The target is the sigma subunit of bacterial glutamate mutase, a vitamin B12-dependent enzyme.

Target: MKKATLVIGVIGADCHAVGNKVLDRVFSNHDFRVINLGVMVSQDEYIDAAIETGADAIVVSSIYGHGDIDCLGMRERCIERGLGDILLYVGGNLVVGKHDFADVETKFKEMGFDRVFAPSHDLEDVCQLMAHDINQRHDVDTRILEEAI

Starting binder, a 94-residue minibinder: GKFKELTDEVIDKVVDAFKEMGENPDVDNYAKFVLNGDQIYMLIDAEERTLELEAIYIDEDGNHVAESIELSLKDKSVEEVAEELKEILEEAAN

Folding the sequences together gives this model.
């Protein structure tokens, strides 16, 4: 069975990489192929890598609290580049200030992210949710192709 | 910083986790701790022979902050690294 491919990285202007390295280890140990872009990643770099590798999902980390600014328009840019249905995830310290997570989650889902992970979210559960979503998309795509015949 | 704000209990937890991870330092090891919504990542890179810690939190002004500590594991026992780590964290806590 082909491993699902994830493009990961830290969006924006940040050189703090330890959490991103840990995510790479965790996801790799849960049977994902990880394409790790490192830090200071632009939206276009995520999208370029996803196209080049045929990625199943893009996983964005935001550390500096500028995630709302850095992620704005990313779904639209994915659509423009032919990745309209790609699974798009985000996690970390996404906005400046003290906010209820539910408000942050709603904001990023409205931007077009499929899931928003709280800082406290268990990484094993993150892996299970992503695997579920990817398998669900594979089942739908297969059904659409079969019906088109 | 966040490391400066850590309590003795949290310091002991981080040191204990390192000792467990460091008993096999020829293999990459990692951990994530969540404390009151703040994230602490720990990574042992067997190839580079390094221990890295990163605390990610939101300060009282609402700014997100990431703080990092790096230690060399080269030519050191688990106990020596644990002692160095504890001293660094305790100095930051005071």
């Amino acid at each position: 069975m082909k491993k699902a491919t994830l493009v990961i990285g830290v969006i924006g202007a940040d050189c703090h990489a330890v959490g991103n390295k840990v995510l790479d280890r965790v996801f790799s140990n849960h049977d994902f192929r990880v394409i790790n872009l490192g830090v200071m990643v632009s939206q276009d770099e995520y999208i370029d890598a996803a196209i080049e590798t045929g990625a199943d999902a893009i996983v964005v980390s935001s550390i500096y609290g500028h995630g709302d600014i850095d992620c704005l328009g990313m779904r639209e840019r994915c659509i423009e580049r032919g990745l309209g249905d790609i699974l798009l995830y985000v996690g970390g310290n996404l906005v400046v200030g003290k906010h209820d997570f539910a408000d942050v989650e709603t904001k990023f889902k409205e931007m077009g992210f499929d899931r928003v992970f709280a800082p406290s979210h268990d990484l094993e559960d993150v892996c299970q949710l992503m695997a579920h979503d990817i398998n669900q998309r594979h089942d739908v795509d297969t059904r659409i192709l079969e019906e088109a015949i | 910083g966040k490391f400066k704000e850590l309590t003795d209990e949290v310091i002991d937890k981080v040191v204990d986790a390192f000792k467990e991870m460091g008993e096999n330092p020829d293999v990459d090891n990692y951990a994530k701790f969540v404390l009151n919504g703040d994230q602490i990542y720990m990574l042992i890179d067997a190839e580079e022979r390094t221990l890295e810690l990163e605390a990610i939190y939101i300060d009282e002004d609402g700014n997100h902050v990431a703080e990092s500590i790096e230690l060399s594991l080269k030519d050191k026992s688990v106990e020596e690294v644990a002692e160095e780590l504890k001293e660094i964290l305790e100095e930051a806590a005071n």

The site combines helical target residues, including V18, G19, K21, V22, R25 and V26, with loops around H16, I63 to G65, N93 and P119 to H121. The binder faces it with four strands. All structures and outcomes here are computed, so real binding may differ. Each step mutates the incumbent, the best design so far.

What does V34->E/I58->L/H64->Q do in step 1?

Result: The variant ranks worse, with no reliable placement on the target. In the incumbent, binder V34 rests on target S120, I58 grazes target G97, and H64 lies against target Y64, G65 and N93. Losing the histidine ring or adding a charge could matter, but the effects cannot be separated.

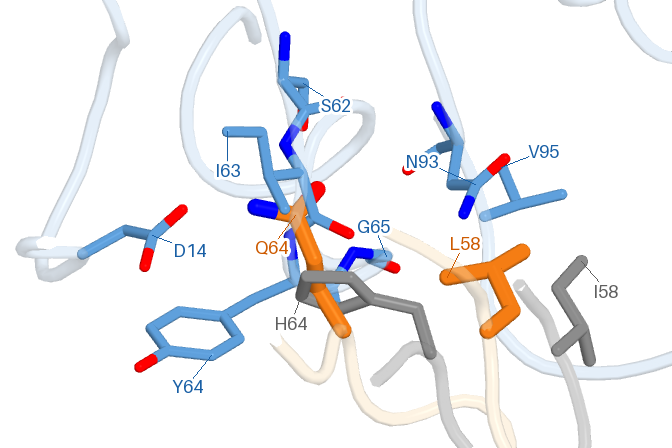
Binder H64->Q/I58->L laid onto the incumbent's pose near target Y64, G65 and N93, with old side chains gray, new ones orange and target residues blue. Dashes in these pictures mark polar contacts in a single prediction; the text follows the consensus of the predictions, so the two can differ.

How does A66->T on strand 4 fare in step 2?

Result: It is predicted to impair binding. Binder A66 sits against target H16 and hydrogen-bonds to it through the backbone. With threonine the model finds no convincing pose, perhaps because a branched side chain crowds this close approach.

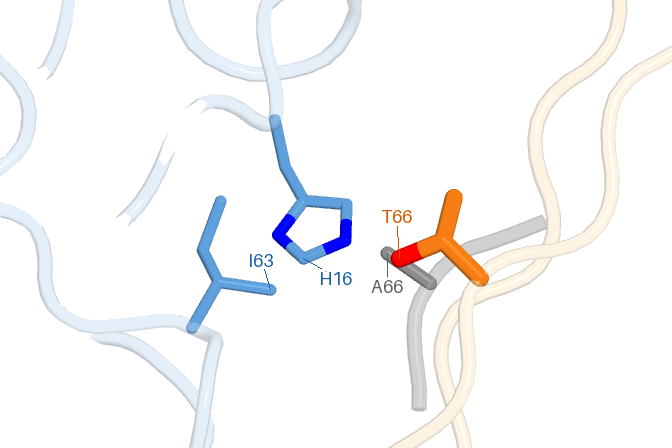
Binder A66->T beside target H16 and I63.

What comes of G37->L/E54->F/A66->Y in step 3?

Result: The ranking is about level, and the incumbent stays. The binder adopts a different pose. Its E54 had hydrogen-bonded to the backbone of target A17, V18 and G19, whereas F54 packs against target V18 and V22. Binder Y66 meets target H16, G19 and I63, while L37 makes no lasting contact. New hydrophobic packing may offset the lost hydrogen bonds.

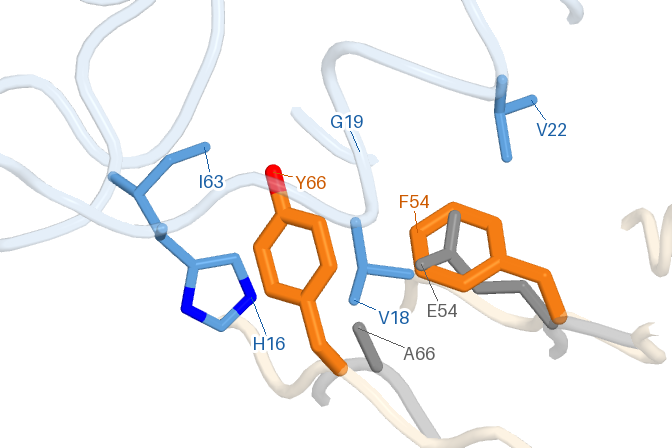
Binder E54->F/A66->Y near target H16, V18, G19, V22 and I63, with the old binder laid onto the new pose.

Step 4 tries Q39->Y on strand 2. What happens?

Result: The calculation has no real preference, so glutamine is kept. Binder Q39 touches target P119, and tyrosine extends this to S120. Binder V34 loses its own contact with S120, while D28 gains packing against target R25. The ring seems mostly to redistribute contact.

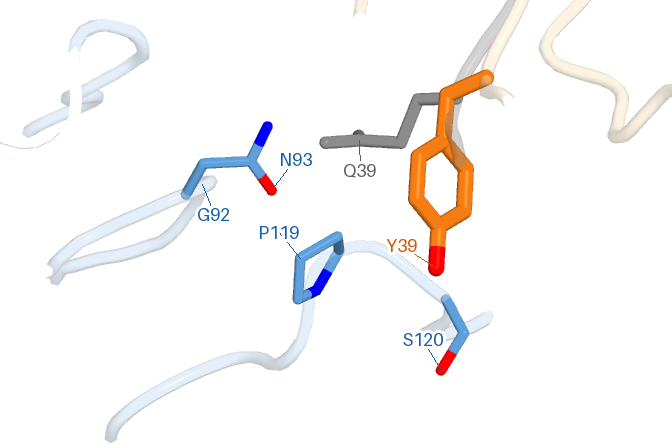
Binder Q39->Y near target N93, P119 and S120.

What is the effect of Y41->S on strand 2 in step 5?

Result: The calculation disfavors it. Binder Y41 covers target V18, G19 and V22, a nonpolar patch where the glycine leaves room for a ring. Serine is probably too small and polar to fill that space, and no dependable pose remains.

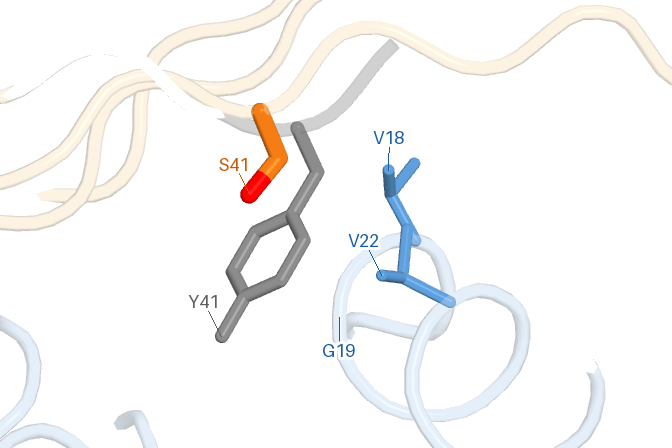
Binder Y41->S facing target V18, G19 and V22.

And L43->E, further along that strand, in step 6?

Result: This mutation ranks worse, and the pose becomes uncertain. Binder L43 packs against target K21 and R25. Their positive charges might seem to invite glutamate, but both have long hydrocarbon stems, which leucine probably suits better.

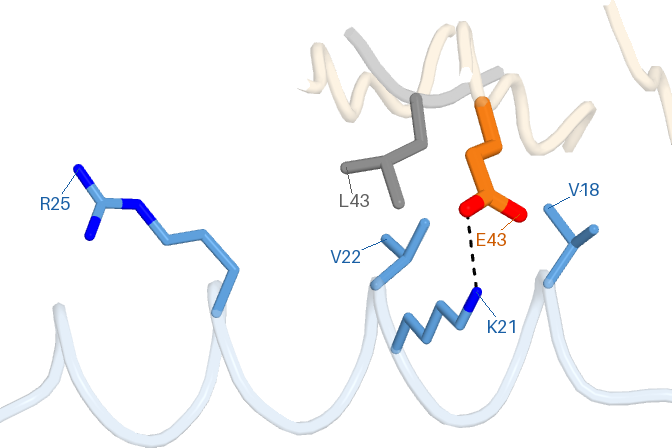
Binder L43->E among target V18, K21, V22 and R25.

Where does K32->R/D45->E/D59->F lead in step 7?

Result: Predicted binding is essentially unchanged, and the mutations are dropped. Binder K32 had hydrogen-bonded to the backbone of target P119 and H121 and leaned on L123. In an altered pose, R32 instead forms a salt bridge with target D122. Binder E45 preserves the aspartate's salt bridge to target R25, and F59 finds no stable partner. One polar anchor apparently substitutes for another.

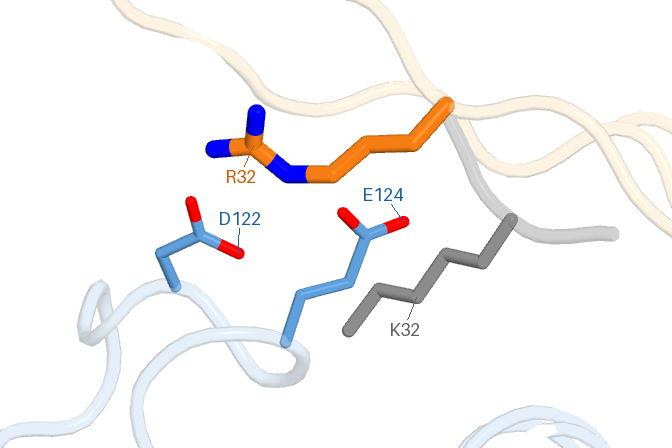
Binder K32->R near target D122 and E124, with the old binder laid onto the new pose.

How is Q39->R/I56->V/I58->V judged in step 8?

Result: The set is disfavored by the calculation and yields no trustworthy pose. Binder Q39 had touched target P119, I56 had packed against target I63, and I58 had brushed target G97. Shortening I56 may loosen a hydrophobic contact, though the new charge or the other valine could also be responsible.

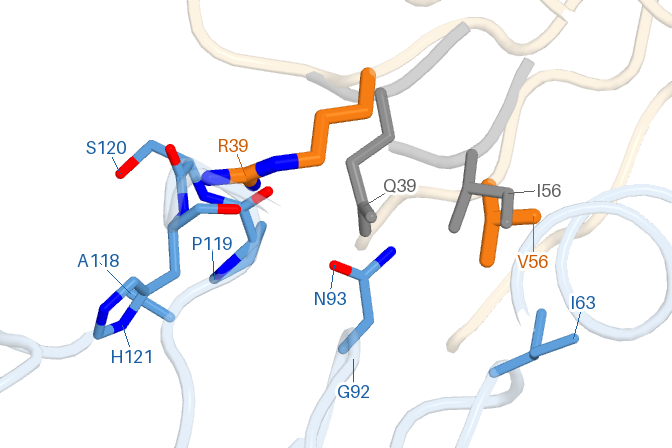
Binder Q39->R/I56->V laid onto the incumbent's pose near target I63, N93 and P119.

What about V34->A/E52->S/G62->R in step 9?

Result: Binding is predicted to suffer, and the binder has no clear placement. Serine is too short and uncharged to reproduce binder E52's packing on target V18 and salt bridge with K21. Alanine trims the side chain that touched target S120, and arginine adds bulk where binder G62 made a backbone hydrogen bond with target G97. Any of these could contribute.

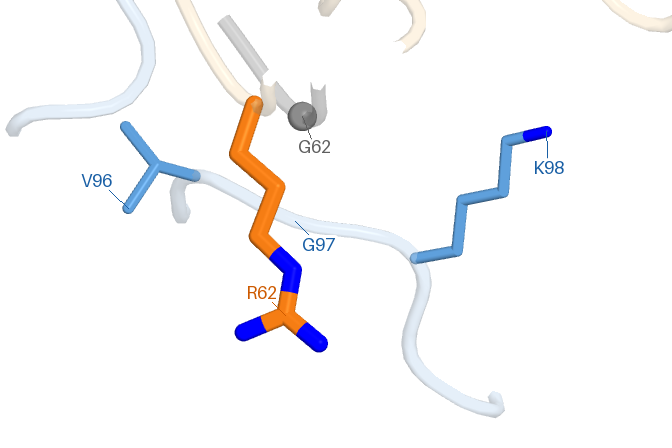
Binder G62->R laid onto the incumbent's pose near target V96, G97 and K98.

Step 10 tests Y41->F. How does it compare?

Result: It is predicted to improve binding and becomes the incumbent. Binder F41 still covers target G19 and V22, although the tyrosine's contact with V18 drops away. The contacts alone do not explain the gain. Together with the serine result, it suggests that this nonpolar patch wants the ring and has little use for a hydroxyl.

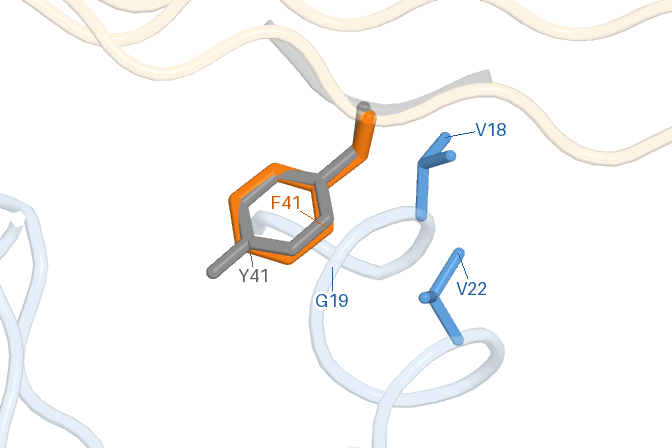
Binder Y41->F over target V18, G19 and V22.

What follows from K32->Q/E52->M/E54->Y in step 11?

Result: The design ranks far worse, with no credible pose. The mutations remove the charged groups behind binder K32's hydrogen bonds to the target P119 and H121 backbone, E52's salt bridge with target K21, and E54's hydrogen bond to the target G19 backbone. Losing them together is a plausible cause, but E54 was replaced without penalty in step 3's different pose.

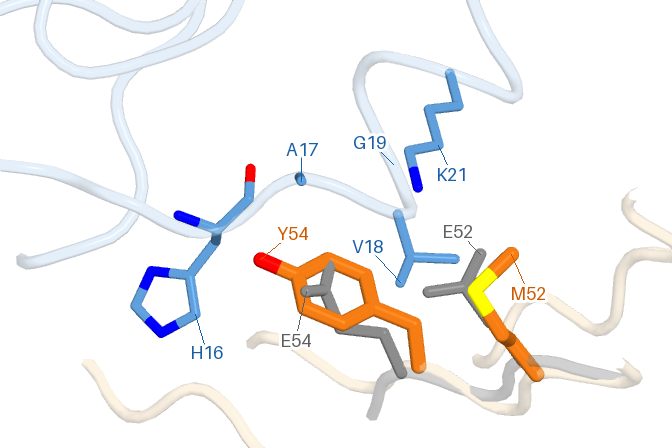
Binder E54->Y/E52->M laid onto the incumbent's pose near target H16, V18, G19 and K21.

How does A66->Y do on its own in step 12?

Result: The calculation disfavors it. Binder Y66 packs against target H16 just as alanine does, so the extra bulk gains no new partner. As with threonine, space may be tight in this pose. Tyrosine was tolerated in step 3, but with other mutations and a changed pose.

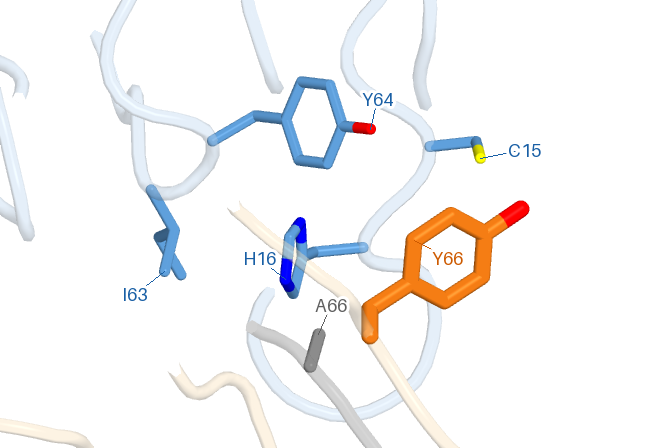
Binder A66->Y near target H16, I63 and Y64.

What does D38->A on strand 2 bring in step 13?

Result: It is favored by the calculation and carried forward. Neither aspartate nor alanine at binder position 38 touches the target consistently, but neighboring Q39 gains a hydrogen bond to the backbone of target G92. The benefit may be indirect, from removing a charge or letting the strand settle.

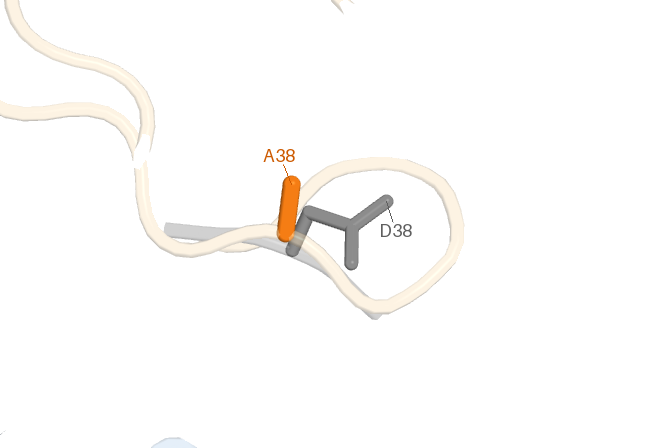
Binder D38->A, with no target residue close enough to be drawn.

What happens with M21->F/V34->T/H64->Y in step 14?

Result: The variant is strongly disfavored. Binder Y64 keeps the histidine's packing against target Y64, G65 and N93, but not its hydrogen bond to the N93 backbone. Binder Q39 switches its hydrogen bond from target G92 to N93, while binder I56 and Y57 lose their contacts with N93. Neither T34 nor F21, in the binder's first helix, holds any contact with the target.

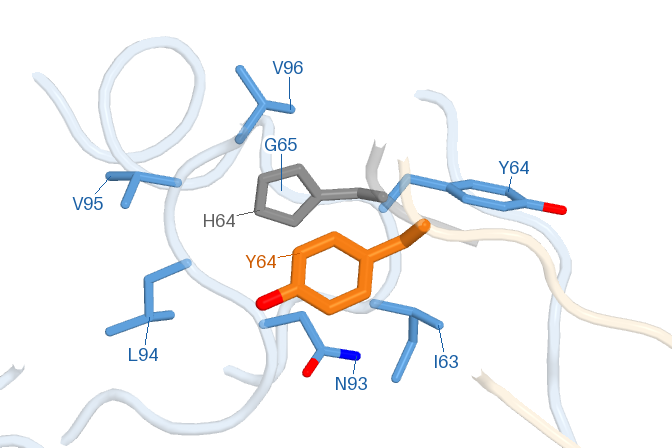
Binder H64->Y beside target Y64, G65 and N93.

And how does V34->T/L53->V/H64->Y fare in step 15?

Result: It ranks better and replaces the incumbent. Binder Y64 again packs against target Y64, G65 and N93, Q39 again switches to N93, and T34 gives up valine's faint contact with target P119 and S120. Binder L43 gains target V22, while Y30 loses target R25 and N29.

This variant differs from step 14's only at binder positions 21 and 53, neither of which steadily touches the target. The contrast may therefore arise within the binder's fold, from avoiding F21, adding V53 or both. No single mutation can be credited.

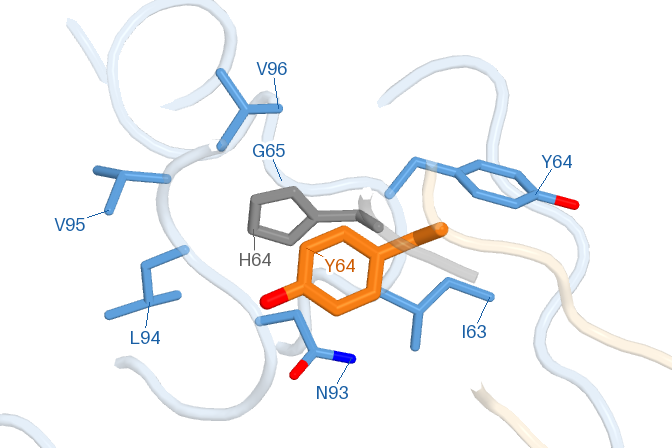
Binder H64->Y against target Y64, G65 and N93.

The best design overall carries V34->T/D38->A/Y41->F/L53->V/H64->Y. It ranks far better than the start, and its interface is predicted with confidence.

Final binder: GKFKELTDEVIDKVVDAFKEMGENPDVDNYAKFTLNGAQIFMLIDAEERTLEVEAIYIDEDGNYVAESIELSLKDKSVEEVAEELKEILEEAAN

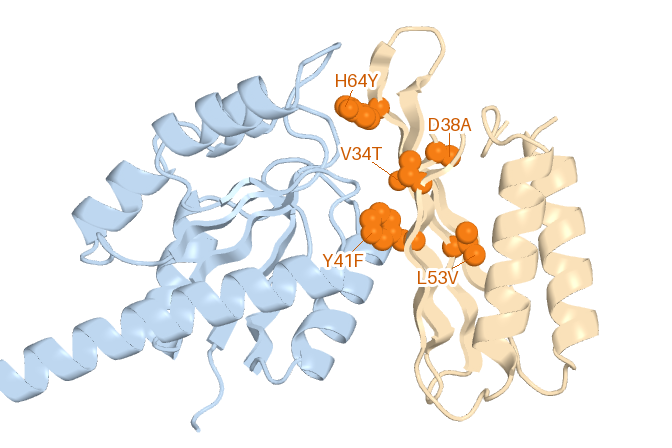
The whole final complex, with the target pale blue, the binder pale orange and side chains that differ from the start as orange spheres.

What does this target want from a binder?

The predictions favor a hydrophobic center: phenylalanine at binder position 41 over target V18, G19 and V22, and leucine at 43 against target K21, V22 and R25. Around it, binder Y30 covers target V22 and V26, I56 meets target I63, and a ring at binder position 64 lies against target Y64, G65 and N93.

The preferred design also keeps polar anchors, though these are not all tested singly. Binder D28 and E52 pair with target R25 and K21, K32 and E54 hydrogen-bond to the target backbone, and Q39 reaches target N93. Alanine is favored at binder position 66, and over aspartate at 38.

The calculations argue against serine at binder position 41, glutamate at 43, extra bulk at 66 in this pose, and removing several charged anchors at once. Positions away from the target also deserve care, since they can change the predicted binding.